An aspartate on a strand lies in the middle of the site examined here, flanked by aromatic and aliphatic side chains and, further out, by charged ones. It belongs to a bacterial DUF2442 domain-containing protein, the target of a 126-residue nanobody. No experimental measurement stands behind the structures or binding outcomes that follow; all are predictions.

Target sequence: MLHLIKQINRVEPFKLNVLFNTGETKTVDLNQKLIDWSRSENSKFKDLLNPDYFMTVKLNTDLETVYWDNGIDFCPDSLYDWGK

Starting nanobody: QVQLVESGGGLVQAGGSLRLSCAVSGRTDSIWTIGWFRQAPGKEREFVAGIYWNYDITYVADSAKGRFTISRDNAKNSVYLQMDSLKPEDTALYYCAARLRRTPGSVEEPSDYNYWGQGTQVTVSS

Predicted complex (target, then binder):
Amino acid sequence: MLHLIKQINRVEPFKLNVLFNTGETKTVDLNQKLIDWSRSENSKFKDLLNPDYFMTVKLNTDLETVYWDNGIDFCPDSLYDWGK
Amino acid sequence: QVQLVESGGGLVQAGGSLRLSCAVSGRTDSIWTIGWFRQAPGKEREFVAGIYWNYDITYVADSAKGRFTISRDNAKNSVYLQMDSLKPEDTALYYCAARLRRTPGSVEEPSDYNYWGQGTQVTVSS
Repeated sequence: MLHLIKQINRVEPFKLNVLFNTGETKTVDLNQKLIDWSRSENSKFKDLLNPDYFMTVKLNTDLETVYWDNGIDFCPDSLYDWGK
Repeated sequence: QVQLVESGGGLVQAGGSLRLSCAVSGRTDSIWTIGWFRQAPGKEREFVAGIYWNYDITYVADSAKGRFTISRDNAKNSVYLQMDSLKPEDTALYYCAARLRRTPGSVEEPSDYNYWGQGTQVTVSS
């Protein structure tokens, strides 16, 4: 099933609480994943490990998913699978 | 696994047009974005255009805006790059690549793409 993010309810470093098109609300903890992805020397994921920058997350209403101004986006299906 | 095969490259005079094709096969239900990238000799691979696989949403690099258009043929699992008003500086090896749903990152970042074609050469003579 294709998941879509309808709303960002709450943001904490490094967690997202989001509403899916299924009616489910899930919290996604990205802390360890961001650490793992940031190991590349040129990784833009390092920006997201800055708590103030992480808090600037936006909802793209056309894709119905989260993104940051540095270009990083996530597929909603991944966030759904990781969320609790 | 996803396989990508580019075609449509060739030699063309400045001001001309080419249409590149990317035939996509394998686990196509796992794809989040398809991107076109290019690499000229001695330069880094750079973003040209990208498409979100299940959406009518595309992005085109500033160097190609107004000249290049990316599109998808739903029936053929093919992605196209229509290149108009070609310039000698467009000469490069053009790759298509797939970014999977499980791979977060940027539509424009080559290192975020999981599967790559072997490329098709575009040469624009003045």

Residues are numbered sequentially along each chain, not by an antibody scheme. In the starting model that aspartate, target D73, formed hydrogen bonds with binder W32 (CDR1) and Y52 (CDR2), a salt bridge with R99 (CDR3) and a backbone hydrogen bond with G105 (CDR3). Elsewhere, CDR2 lay against target D62 and L63, while CDR3 reached the helical residues W37, F45, D77 and S78. Each variant was built on and compared with the reference, the best design up to that point. Changes always refer to the binder.

G105S was predicted to impair binding severely. The glycine had bonded to target D73 backbone to backbone, and with serine the complex could not be modelled reliably. So close an approach of two main chains may leave no room for a side chain.

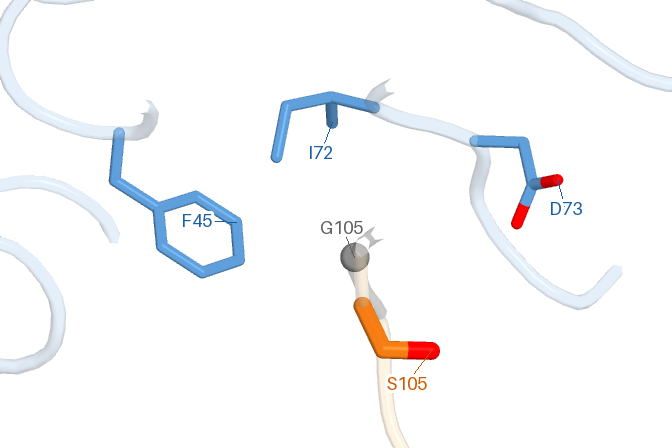
G105S near target F45, I72 and D73, with the old side chain in gray, the new one in orange and target residues in blue. Here and below, any dashes link polar atoms that lie close in one sampled model; the text goes by what most predictions agree on, which may be fewer bonds.

Y52R came out far behind in the prediction. The tyrosine had rested on target L63 and D73 and hydrogen-bonded to the latter, whereas arginine gave no dependable binding geometry. A charge complementary to D73 was apparently no substitute for the ring and its hydroxyl.

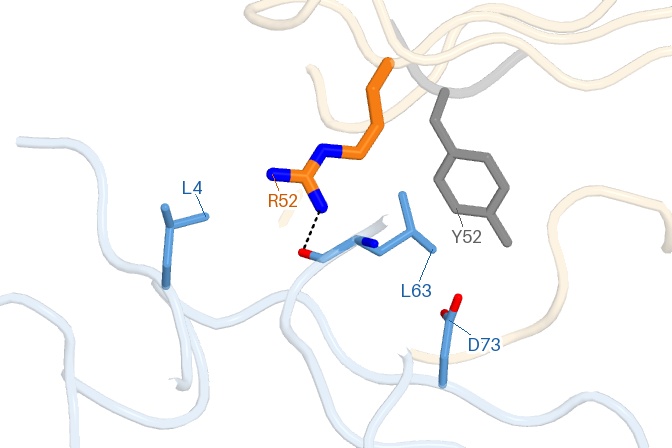
Y52R with target L4, L63 and D73.

For R101L, the predicted effect was strongly negative. This CDR3 arginine had lain against target C75, formed a salt bridge with D77 and bonded through its backbone to S78. Leucine cannot pair with an acid, which may explain why the nanobody was no longer placed with confidence.

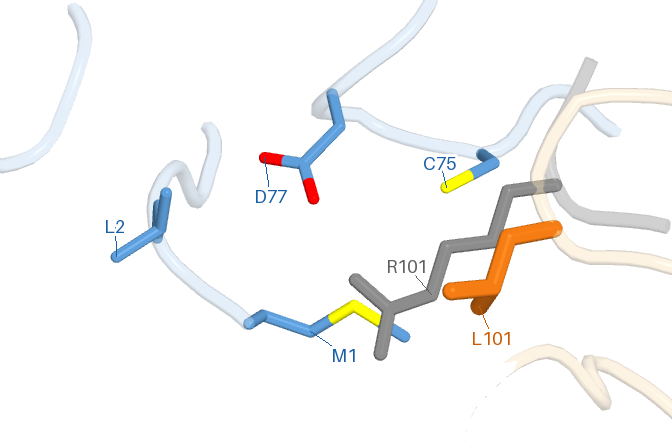
R101L with target L2, C75 and D77.

S106T was inferior by the score. In CDR3, the serine had touched target G71, and threonine reached I72 as well. The added contact brought no benefit, perhaps because a β-branched residue fits this part of the loop poorly.

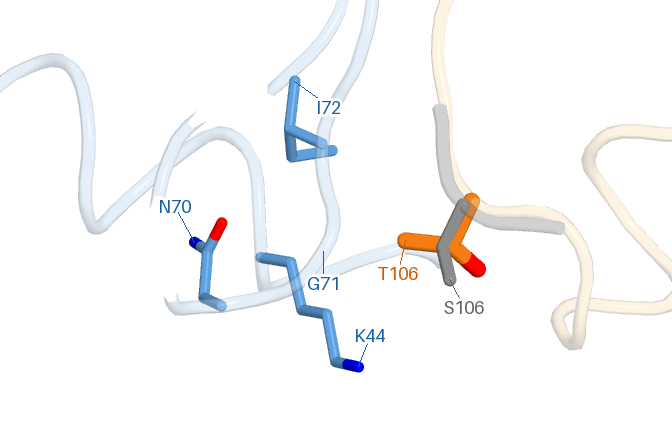
S106T with target K44, G71 and I72.

G105L fell far behind in the prediction. No convincing complex emerged to replace the one in which glycine bonded to the backbone of target D73, as might be expected if space there is tight.

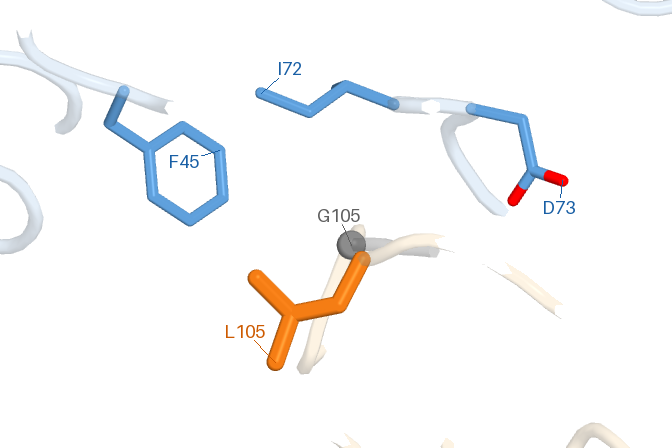
G105L with target F45, I72 and D73.

The predicted effect of P104A was strongly negative. Alanine still met target W37, F45 and F74, the aromatic cluster occupied by this CDR3 proline. Binder R101 gained contact with D77, but binder Y55 lost its hydrogen bond to the L63 backbone. Proline probably fills the cluster better and stiffens the loop.

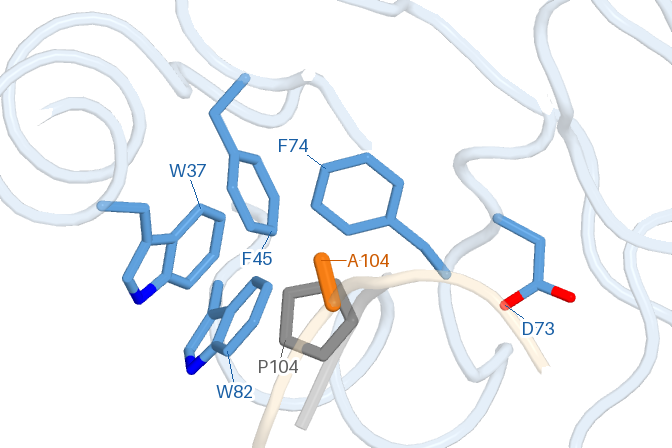
P104A with target W37, F45 and F74.

D112E was far inferior by the score. Both the CDR3 aspartate and the longer glutamate only grazed target F45, so the contacts do not explain the result.

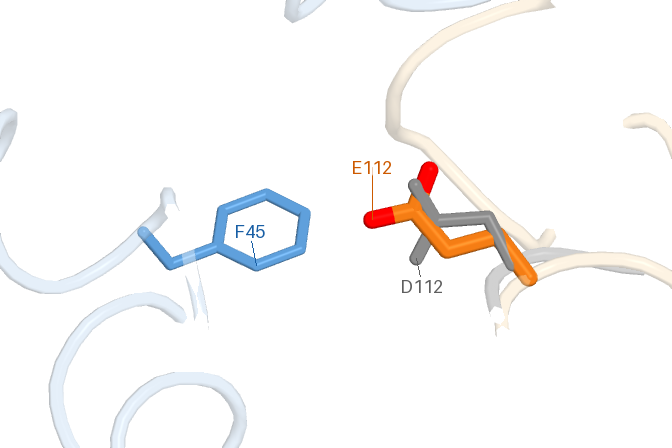
D112E with target F45.

R102N was predicted to improve binding and became the reference. Like the arginine, the asparagine made only marginal contact with target S78 and W82, while in CDR1 binder W32 gained packing against target F74. Any benefit was probably indirect, arising from how the loops settled.

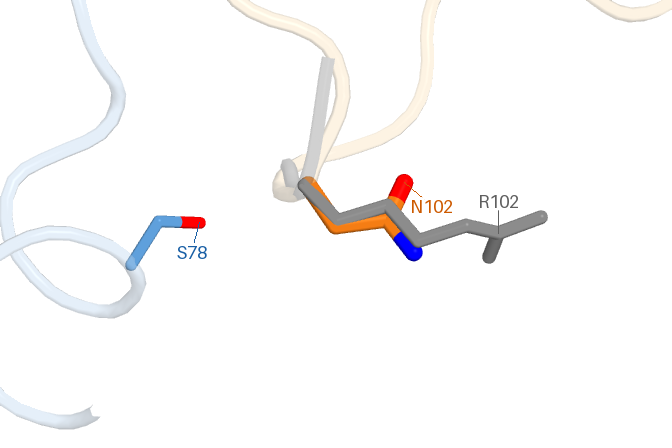
R102N with target S78.

D56G+R101K+S106D came out ahead in the prediction, and all three changes were carried forward. Position 56 in CDR2 had no persistent target contact before or after. Lysine at 101 preserved the arginine's interactions with target C75, D77 and S78. Aspartate at 106 packed against G71, which serine had only brushed in the reference, and formed a salt bridge with target K44. Binder Y55 also gained contact with target L4. The new charge pair is a plausible contributor, but no change was tested alone.

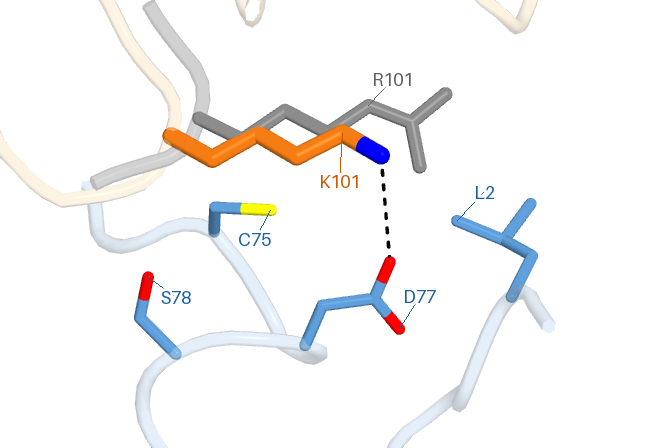
R101K with target C75, D77 and S78.

N102Y left the score essentially level, and asparagine was retained. Where asparagine had skimmed target W37, S78 and W82, tyrosine packed against S78, D81 and W82 and hydrogen-bonded to D81. Binder K101, however, lost its backbone bond to S78, which may have offset these gains.

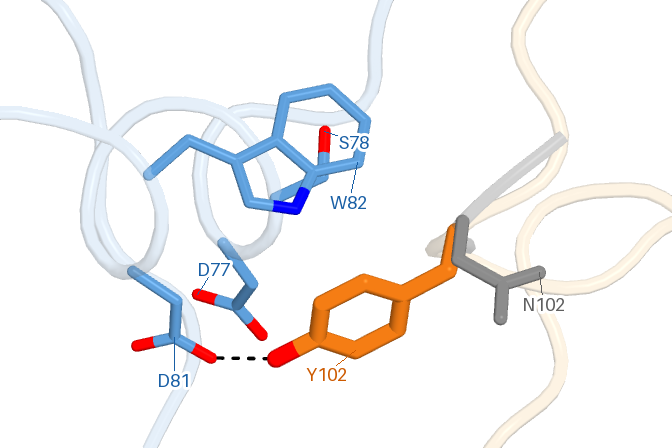
N102Y with target S78, D81 and W82.

The predicted effect of Y59R+K101R+D112S was neutral, and the reference stood. Position 59 in CDR2 remained at the fringe of target N60, arginine at 101 made the same contacts as lysine, and neither residue at 112 engaged the target steadily. Binder E109 gained packing and a salt bridge with target K44, without net advantage.

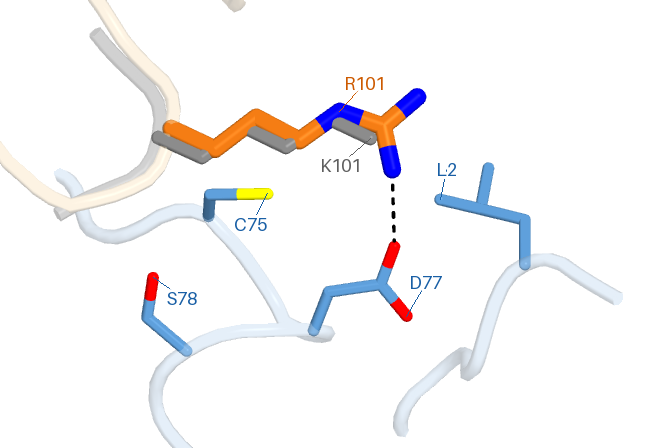
K101R with target C75, D77 and S78.

G105T was predicted to impair binding greatly. The model was too uncertain to assign contacts, but a branched side chain would plausibly obstruct the main-chain approach to target D73 that glycine allowed.

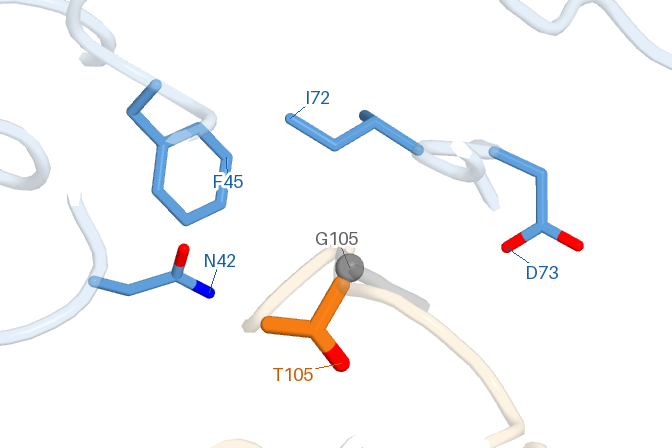
G105T with target F45, I72 and D73.

G105P also came out far behind in the prediction, with no reliable placement on the target. Proline lacks an amide hydrogen and restricts backbone angles, either of which could disrupt the pairing with target D73.

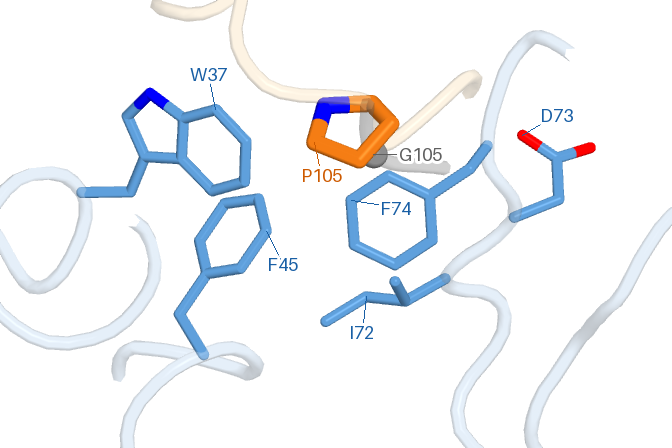
G105P with target F45, D73 and F74.

W32F was superior by the score and entered the reference. Phenylalanine gave up the tryptophan's hydrogen bond to target D73 but kept the packing against F74, C75 and P76. Binder Y55 exchanged its hydrogen bond to the L63 backbone for one to the backbone of target H3, and gained contact with P76. The smaller ring may have let CDR2 settle more favorably.

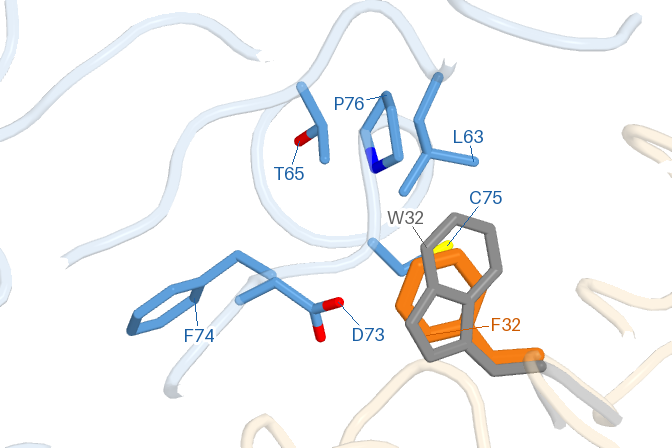
W32F with target D73, F74, C75 and P76.

I57R made no appreciable difference to the prediction and was not kept. Arginine preserved this CDR2 isoleucine's packing against target D62 and L63 and added a salt bridge with D62. The cost of desolvating the charges may have cancelled their attraction.

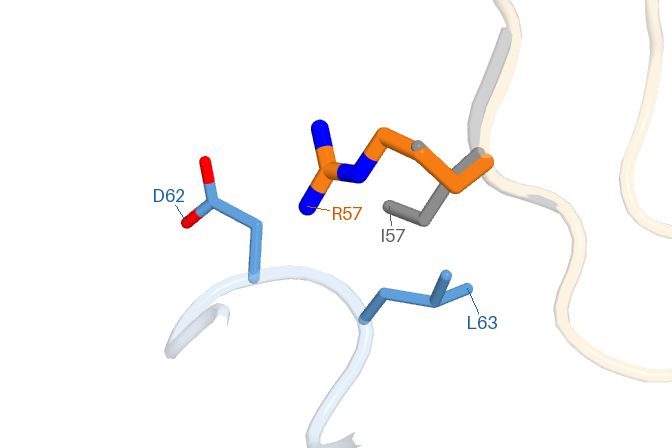
I57R with target D62 and L63.

For Y52E+K101H+N102I, the predicted effect was strongly negative, and no trustworthy complex was obtained. Glutamate replaced the hydrogen-bonding tyrosine with an acid near target D73, and the largely neutral histidine replaced the salt-bridge partner of D77. Isoleucine took over a position that had made little contact. The first two changes are the likelier causes, although their effects could not be separated.

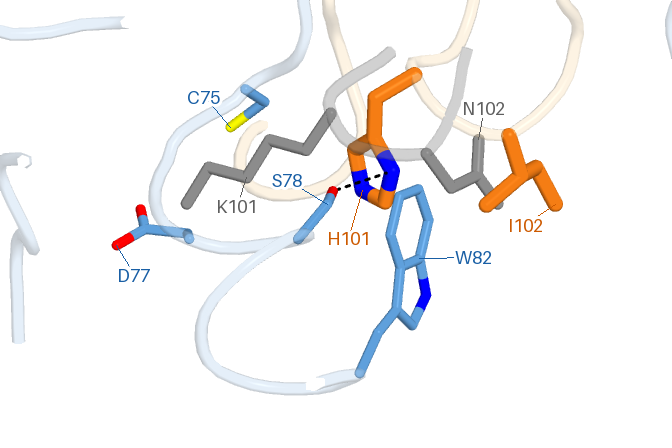
K101H and N102I with target C75, D77, S78 and W82.

F32Y+Y52N+Y59N was far inferior by the score. Tyrosine at 32 kept target C75 and P76 but lost F74. Asparagine at 52 kept L63 but no longer engaged D73, and asparagine at 59 lost the hydrogen bond that tyrosine made to N60 in the reference. Binder Y55 also lost its interactions with H3 and P76. The damage was widespread and could not be assigned to one change.

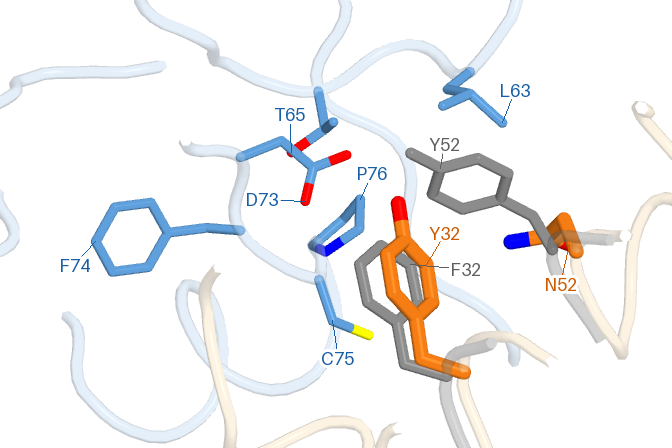
F32Y and Y52N with target L63, D73, F74, C75 and P76.

The best design overall was therefore W32F+D56G+R101K+R102N+S106D. It came out far ahead of the start in the prediction, and its interface was modelled with confidence.

Final nanobody: QVQLVESGGGLVQAGGSLRLSCAVSGRTDSIFTIGWFRQAPGKEREFVAGIYWNYGITYVADSAKGRFTISRDNAKNSVYLQMDSLKPEDTALYYCAARLKNTPGDVEEPSDYNYWGQGTQVTVSS

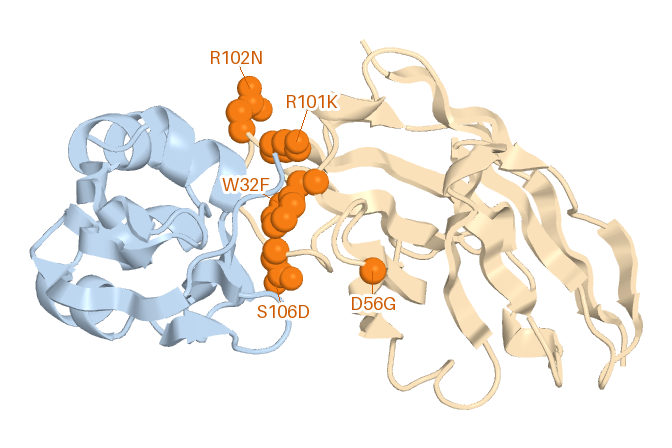
The final complex, with the target in pale blue, the binder in pale orange and the side chains that differ from the start as orange spheres.

The predictions favored a binder that surrounds target D73 with a tyrosine at 52, a glycine at 105 and an arginine at 99, although the last was never varied. Around this center, they favored proline at 104 against target W37, F45 and F74, and phenylalanine at 32 against F74, C75 and P76. Position 101 was best served by a long cationic side chain, lysine or arginine, facing target D77. Aspartate at 106 complemented target K44, though it was tested only in combination. In CDR2, binder N54 and Y55 covered the target's N-terminal segment, I57 lay on D62 and L63, and Y59 bonded to N60.

The changes to avoid, on these predictions, were any side chain at 105, replacement of Y52 or P104, loss of the positive charge at 101, threonine at 106 and glutamate at 112. Asparagine was preferred to arginine at 102, but additional contacts at that position or at 57 brought no predicted gain.